Student: How does a nanobody grip a helical surface where greasy side chains lie among charged ones? The target is a VbhA family antitoxin from Burkholderiaceae: MAKKLNSTERQRELRERFRQADAISRLEGYEPDDFEEAQKERLIVGEITAEEFIAIMAAYAREGALGRMR

The starting nanobody, numbered sequentially rather than by an antibody scheme, is: QVQLVETGGGLVQTGGSLRLSCKASGRTSRISWMGWFRQAPGKERDFVAKISRLGSIITYADSVKGRFTISRDNASNMVYLLMNNLKPEDTAVYYCAAAFRNYFLDDIEKEFAYWGQGTQVTVSS

Folding the sequences together gives this model.
């Protein structure tokens, strides 16, 4: 059975944090790609921790696969 | 993959100025934040300043605001920290650091994936 790992309140908090961070990134000409959006959803629902999310995205960036930069 | 090398540290009198430089080399095109941290003897490493790739967002620690200026030159892959009105409390090893993204506004140091070796700044009274 799939378990909801984060509360509704925590999911709302995480979505707001990402909304603010994404707004900043867009000012700098960056658009998240589908991989980043998928990892954000994993963190929001509680499948991965913030530290795991950061490590995943850092590895993704090192592979040269990060989304669009201007 | 990304190497950061700081220069410009040294000994300076109270009230003096120094400019630190950080050269980034390697796969730098995906770095969106550069910053400076410092570690005084016997203390934890502290945030000093960070700057976004286009320079649209700059953040300073309260203790240096108004005295230090961070800037960057993306054509040369350089980041600078101009330190004015230096005080003995600014004595520390200063580290240049780089992050691919700032995904969480409150986890600044954890998002910095690359670090320089540090440059010593000593401010004499």
């Amino acid at each position: 059975m799939a378990k909801k790992l984060n509360s509704t309140e925590r999911q709302r908090e995480l979505r707001e944090r990402f909304r603010q961070a994404d707004a900043i990134s867009r000012l700098e000409g960056y658009e998240p790609d589908d991989f980043e959006e998928a990892q954000k959803e994993r963190l929001i629902v509680g499948e991965i921790t913030a530290e795991e999310f950061i490590a995943i995205m850092a590895a993704y960036a090192r592979e040269g696969a990060l989304g669009r930069m201007r | 993959q990304v190497q950061l090398v700081e220069t410009g540290g040294g000994l300076v009198q109270t009230g003096g100025s120094l400019r630190l430089s950080c050269k980034a080399s390697g796969r730098t095109s995906r770095i969106s934040w550069m910053g400076w941290f410092r570690q005084a003897p016997g203390k934890e490493r502290d945030f000093v300043a960070k700057i976004s790739r286009l320079g649209s967002i700059i953040t300073y620690a309260d203790s240096v605001k108004g005295r230090f200026t961070i800037s960057r030159d993306n054509a040369s892959n350089m980041v600078y920290l101009l330190m004015n009105n230096l005080k003995p409390e600014d004595t520390a090893v200063y580290y240049c650091a780089a992050a691919f993204r700032n995904y969480f506004l409150d986890d600044i140091e954890k998002e910095f994936a690359y670090w320089g070796q540090g440059t010593q700044v000593t401010v004499s009274s």

Tutor: It must cover the greasy patches while leaving any buried charge a partner. All structures and binding effects here are computed, not measured, and may be mistaken.

Student: The starting design is the running best. What about mutating it with L54I and E111L?

Tutor: In CDR2, Leu54 packs against target Glu28 and hydrogen-bonds to it through the backbone; in CDR3, Glu111 rests on target Ile54. The variant is predicted to weaken binding. It has no reliable pose, so neither mutation can be singled out.

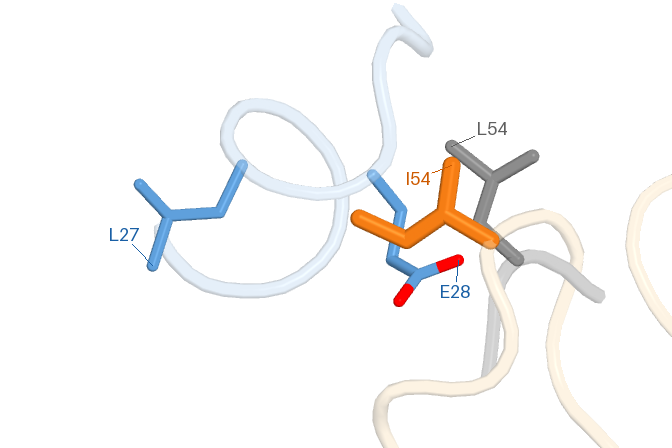
L54I near target Leu27 and Glu28, with the old side chain gray, the new one orange and target residues blue. In every panel, a dashed line is a polar contact in that particular model; the discussion ignores those that don't recur across predictions.

Student: And G55N with Y103T?

Tutor: Gly55 grazes target Glu28, while Tyr103 in CDR3 lies against target Phe18, Glu36 and Phe53. This is a poorer predicted binder, with no dependable pose. Threonine may be too small to replace the ring.

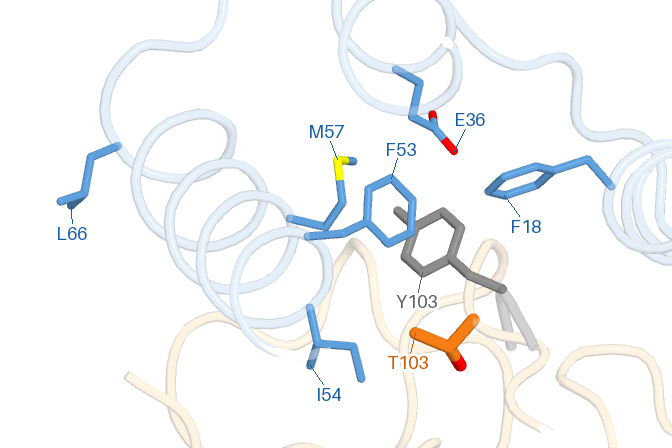
Y103T with target Phe18, Glu36 and Phe53.

Student: What happens with R53T, R101Y and Y114F?

Tutor: Arg53's backbone hydrogen-bonds to target Glu28, Arg101 leans on target Tyr30, and Tyr114 brushes target Arg62. Together they are predicted to weaken binding. The pose is uncertain, though losing two arginines near target acids could matter.

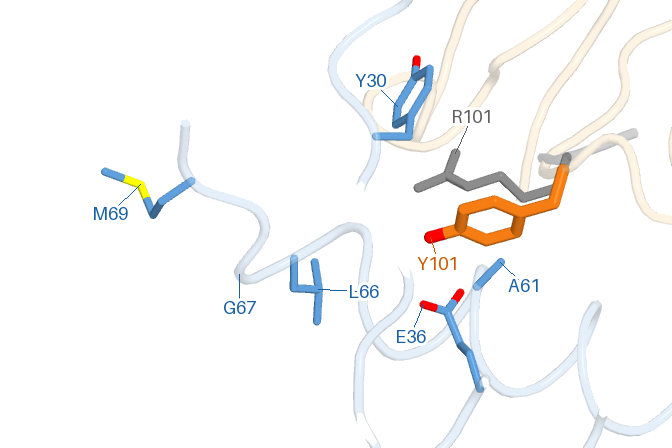
R101Y near target Tyr30 and Glu36.

Student: Suppose CDR2 takes L54I, G55D and S56D.

Tutor: All three sit by target Glu28, which Ser56 hydrogen-bonds through both backbone and side chain. The result is a poorer predicted binder that lacks a trustworthy pose. Two new carboxylates probably repel the glutamate.

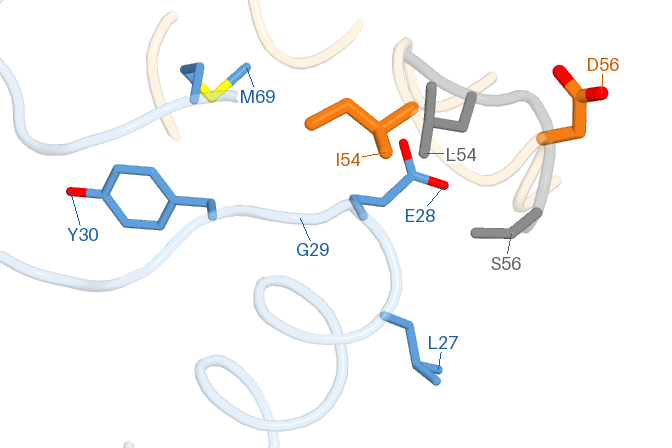
L54I and S56D, overlaid on the earlier pose, near target Leu27 and Glu28.

Student: How about I57L and D106S?

Tutor: Ile57 packs against target Ile24, and Asp106 forms a salt bridge with target Arg17. Predicted binding is about unchanged, so the running best stays. Leu57 and Ser106 only skim target Ile24 and Ile54, respectively, while binder Leu105 gains contact with target Phe53, perhaps offsetting the lost bridge.

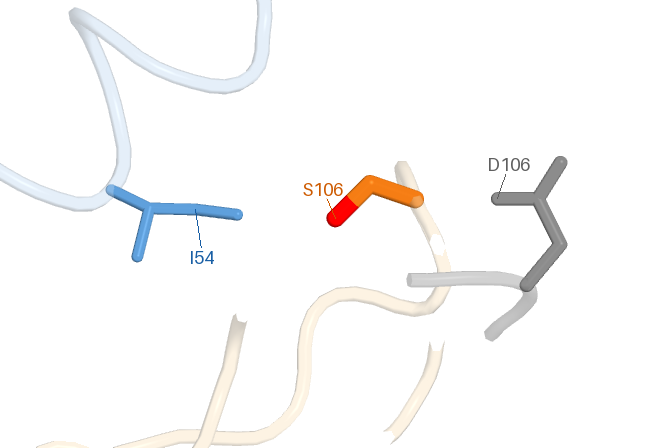
D106S near target Ile54, with the old binder overlaid on the new pose.

Student: What of S52Y, R101E and L105Q?

Tutor: Ser52 hydrogen-bonds and packs with target Glu28, Arg101 touches target Tyr30, and Leu105 has no stable contact. These mutations are predicted to weaken binding, and no clear pose emerges. Crowding at 52 or the charge reversal at 101 could be responsible.

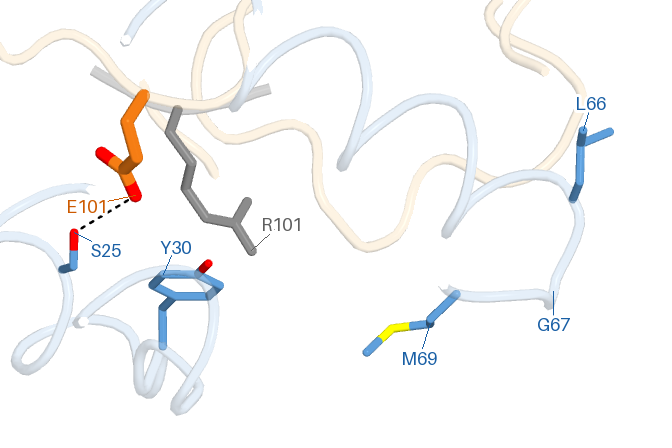
R101E near target Ser25 and Tyr30.

Student: And Y103R with F104I?

Tutor: Tyr103 covers target Phe18, Glu36 and Phe53; Phe104 has no lasting partner. This is a far poorer predicted binder, without a credible pose. Arginine's charge likely suits the two target phenylalanines badly, although F104I may contribute.

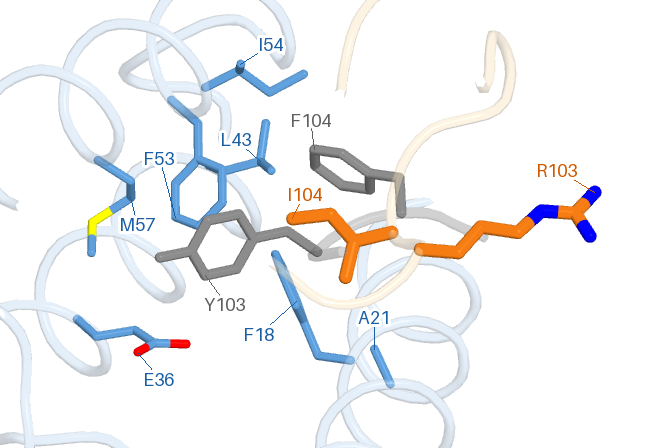
Y103R and F104I, overlaid on the earlier pose, near target Phe18, Glu36 and Phe53.

Student: What about L54K and Y103W?

Tutor: Leu54 sits against target Glu28, and Tyr103 on that same patch. Predicted binding holds about level, leaving the running best in place. Lys54 keeps leucine's contacts, Trp103 keeps tyrosine's and adds target Met57, and binder Leu105 meets target Phe53. The patch apparently accepts a larger aromatic ring.

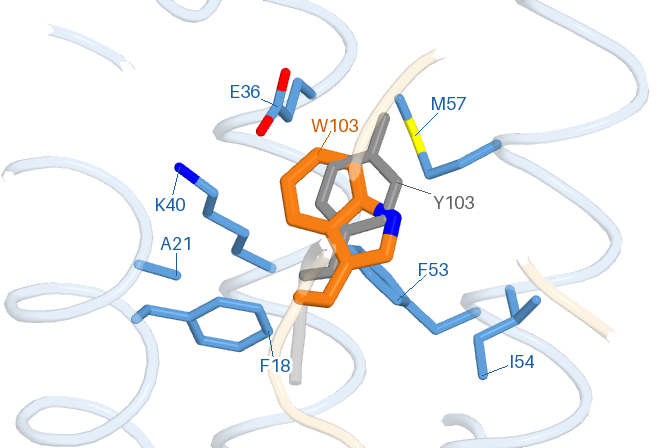
Y103W with target Phe18, Glu36, Phe53 and Met57.

Student: What do I57K and A113D do?

Tutor: Ile57 rests on target Ile24, and Ala113 just reaches target Arg62. The pair is predicted to strengthen binding and becomes the running best. Lys57 still packs on Ile24, Asp113 lightly touches target Ala58 and Arg62, and binder Leu105 meets target Phe53. Each new charge may complement its surroundings, but neither forms a salt bridge.

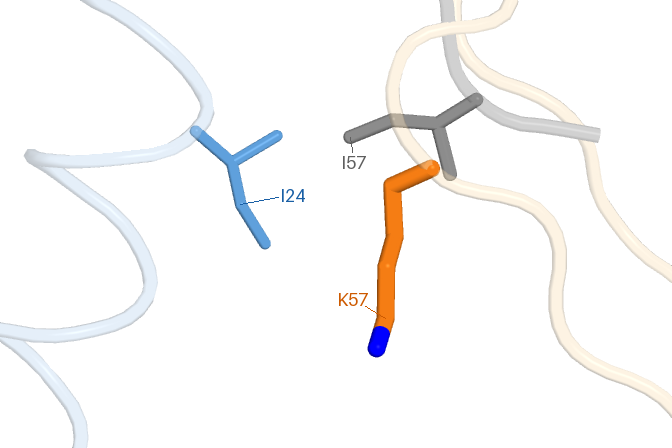
I57K beside target Ile24.

Student: Building on that, S56R and R101Y?

Tutor: Ser56 hydrogen-bonds to target Glu28 and touches target Leu27. In this running best, Arg101 bridges to target Asp22 and Glu36, hydrogen-bonds to target Ser25 and packs on target Tyr30, though it lies close to the like-charged target Lys40. The variant is predicted to weaken binding greatly. No pose is reliable, plausibly because two polar networks are disturbed at once.

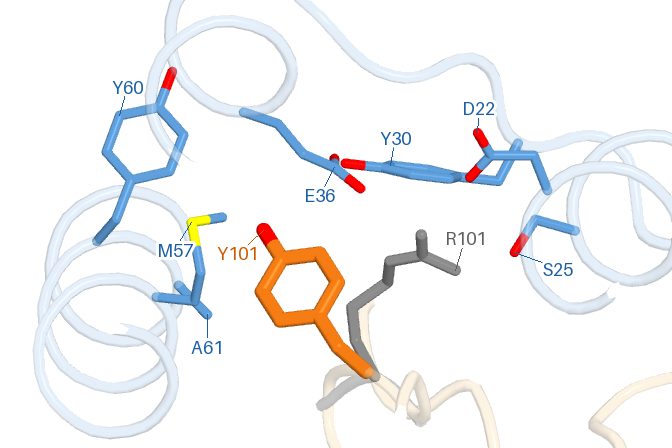
R101Y among target Asp22, Ser25, Tyr30 and Glu36.

Student: And F100Y with N102F?

Tutor: Phe100 packs against target Ala61 and Arg62, while Asn102 grazes target Ala21. This is a far better predicted binder and the new running best. Both positions keep those contacts. Elsewhere, binder Leu105 reaches target Phe18; at target Glu28, binder Gly55 gains a backbone hydrogen bond and Ser56 gains packing as Ser52 loses it. The loops may seat better, but neither mutation can take sole credit.

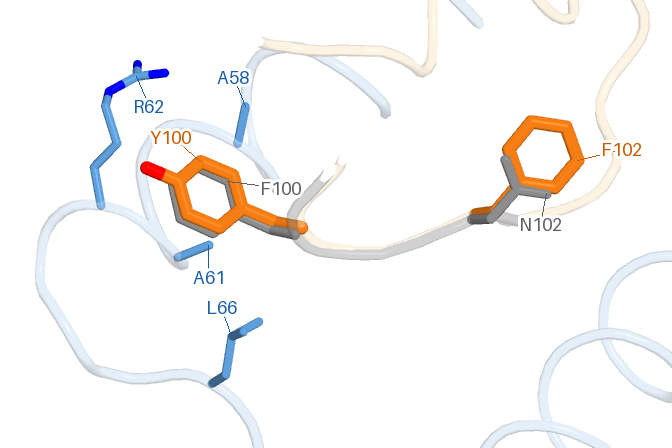
F100Y and N102F, with target Ala61 and Arg62.

Student: How do S29F and D106Q fare?

Tutor: Ser29 in CDR1 has no steady partner. Asp106 now bridges to target Arg10 and Arg17, despite nearby target Glu13. The mutations are predicted to weaken binding. Phe29 finds no partner, and Gln106 rests on target Ile54. Binder Tyr103 gains a hydrogen bond to target Glu36, and Leu105 packs on Arg17. Losing both bridges may outweigh that, although losing the single bridge was tolerated in the D106S variant.

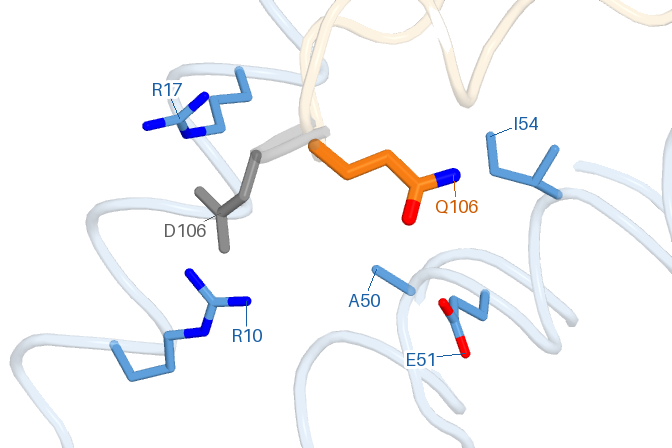
D106Q with target Arg10, Arg17 and Ile54.

Student: What about S52P and R101E?

Tutor: Ser52 hydrogen-bonds to target Glu28, and Arg101 pairs with target Asp22 and Glu36. A far poorer predicted binder results, with no convincing pose. Proline lacks the hydroxyl, and glutamate would probably face two acids.

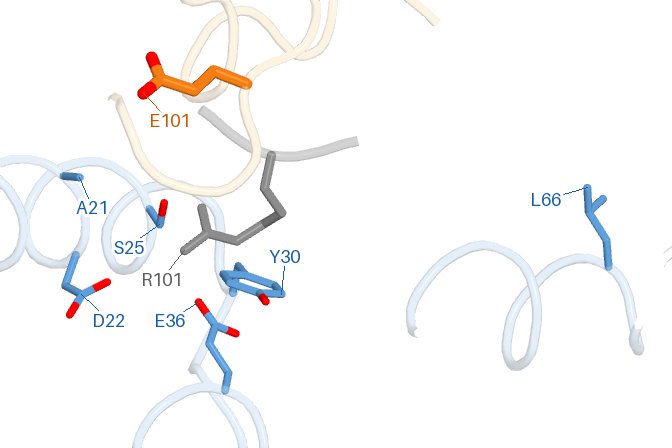
R101E near target Asp22, Ser25 and Glu36.

Student: Then G55A, R101T and F102A?

Tutor: Gly55's backbone bonds to target Glu28, Arg101 holds those two acids, and Phe102 skims target Ala21. This combination is predicted to weaken binding. Ala55 loses the bond, Ala102 loses contact, and Thr101 lies on target Met57 and Ala61 instead. Binder Tyr100 gains target Ala65, Tyr103 trades target Glu36 for Lys40, and Phe104 leaves target Ala21 and Ile24. Smaller side chains seem to let CDR3 slip.

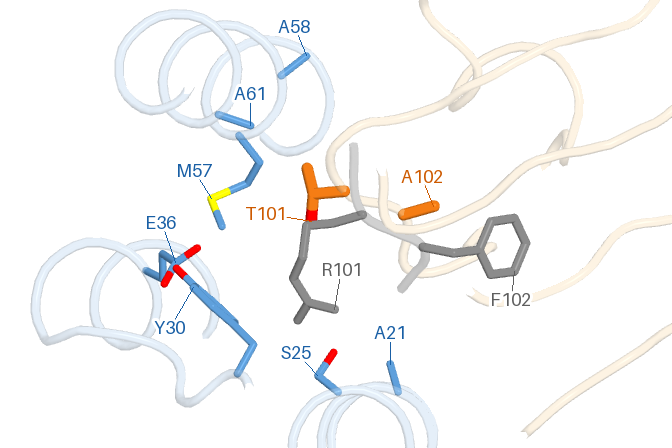
R101T and F102A near target Ala21, Glu36, Met57 and Ala61.

Student: And R30G with Y103F?

Tutor: Arg30 hydrogen-bonds to target Ala61's backbone and packs on target Gly64. Tyr103 touches target Phe18, Glu36, Phe53 and Met57. The variant is a poorer predicted binder. Gly30 merely grazes target Tyr30, and Phe103 loses Glu36, suggesting that the hydroxyl helps. Binder Arg101 also loses target Asp22, and Gly55 and Ser56 loosen on target Glu28 as Ser52 regains packing, so the cause is unclear.

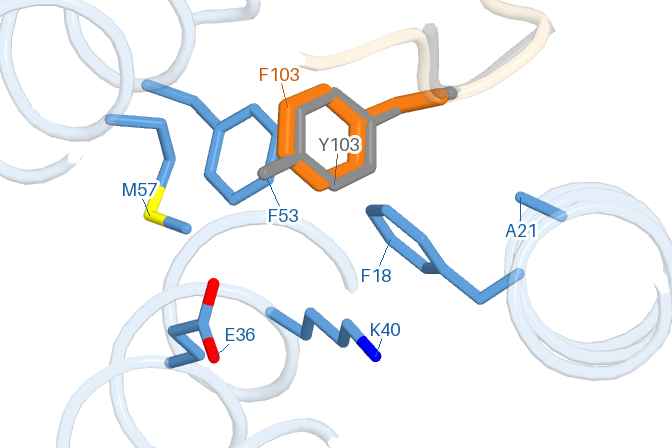
Y103F with target Phe18, Glu36, Phe53 and Met57.

Student: What follows from W33Y and D113R?

Tutor: Trp33 in CDR1 packs against target Ile24, and Asp113 brushes target Ala58. They are predicted to weaken binding sharply. Tyr33 hardly reaches Ile24, while Arg113 packs on Ala58. The smaller ring may leave a gap, and arginine may be unwelcome near target Arg62.

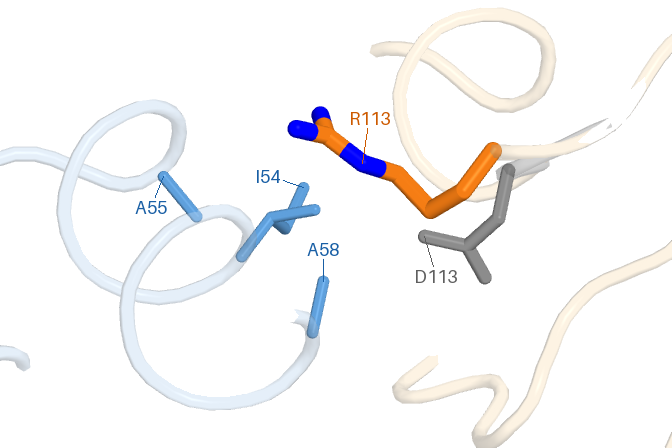
D113R near target Ile54 and Ala58.

Student: What about L54K and K57V?

Tutor: Leu54 contacts target Glu28, and Lys57 lies on target Ile24. This one is a poorer predicted binder. Both replacements keep those contacts. Binder Ser52 gains packing on Glu28 and Ser56 on target Leu27, but Gly55's bond and Ser56's packing with Glu28 go, as does Arg101's bridge to target Asp22. L54K appeared in a neutral variant, which tentatively points to K57V.

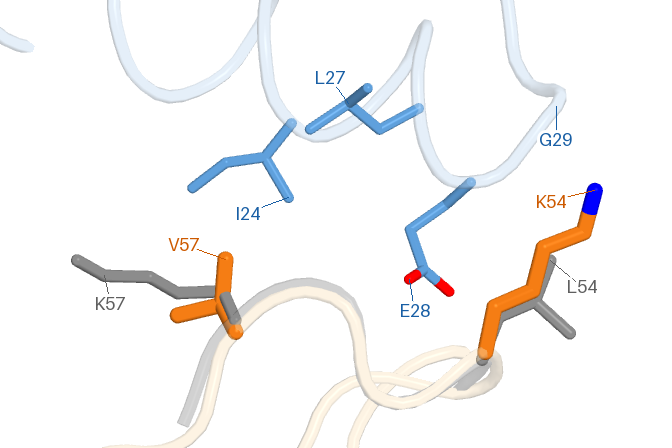
L54K and K57V near target Ile24 and Glu28.

Student: And S29F, R30S and F102L?

Tutor: Ser29 has no steady contact, Arg30 engages target Ala61 and Gly64, and Phe102 grazes target Ala21. The variant is predicted to strengthen binding and becomes the running best. Phe29 and Ser30 have no steady partners, Leu102 still grazes Ala21, and binder Tyr103 loses target Glu36. These contacts don't explain the gain.

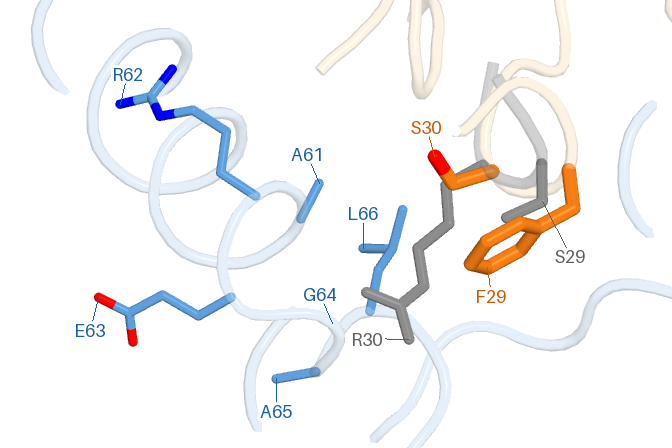
R30S and S29F near target Ala61, Gly64 and Leu66.

Student: Which design is best overall?

Tutor: That one, a far better predicted binder than the start, with a confidently modelled interface. It carries S29F, R30S, I57K, F100Y, N102L and A113D: QVQLVETGGGLVQTGGSLRLSCKASGRTFSISWMGWFRQAPGKERDFVAKISRLGSKITYADSVKGRFTISRDNASNMVYLLMNNLKPEDTAVYYCAAAYRLYFLDDIEKEFDYWGQGTQVTVSS

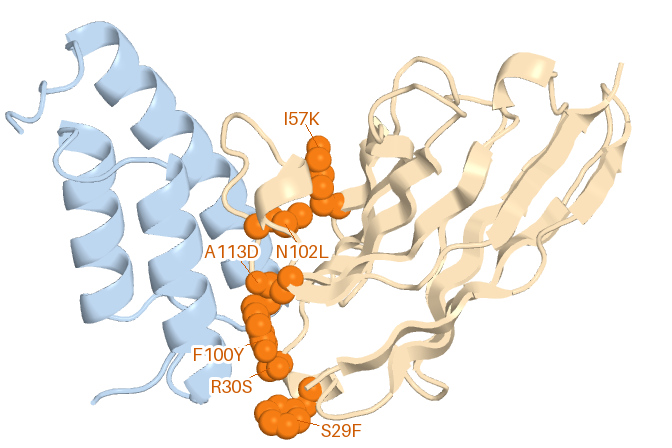
The final complex, with the target pale blue, the binder pale orange and side chains that differ from the start as orange spheres.

Student: So what does this target want?

Tutor: The predictions favor surrounding target Glu28 with CDR2 backbone hydrogen bonds from 53 through 56, plus serine hydroxyls at 52 and 56 and glycine at 55. They favor tryptophan at 33 and lysine at 57 over target Ile24.

In CDR3, they favor tyrosine at 100 against target Ala61 and Arg62, and tyrosine or tryptophan at 103 on target Phe18, Phe53 and Met57. Binder Phe104 and Leu105 extend the hydrophobic cover, and their backbones bond to target Arg17. Binder Asp106 pairs with target Arg10 and Arg17, and Lys110 with target Glu51. Every variant replacing Arg101 is a poorer predicted binder, although in the final model it simply packs on target Tyr30 and Leu66.

The predictions disfavor acids beside target Glu28 or at binder 101, bulk at 52 or 56, a small or charged residue at 103, and arginine at 113. Since mutations always come in groups, each of these preferences is an inference.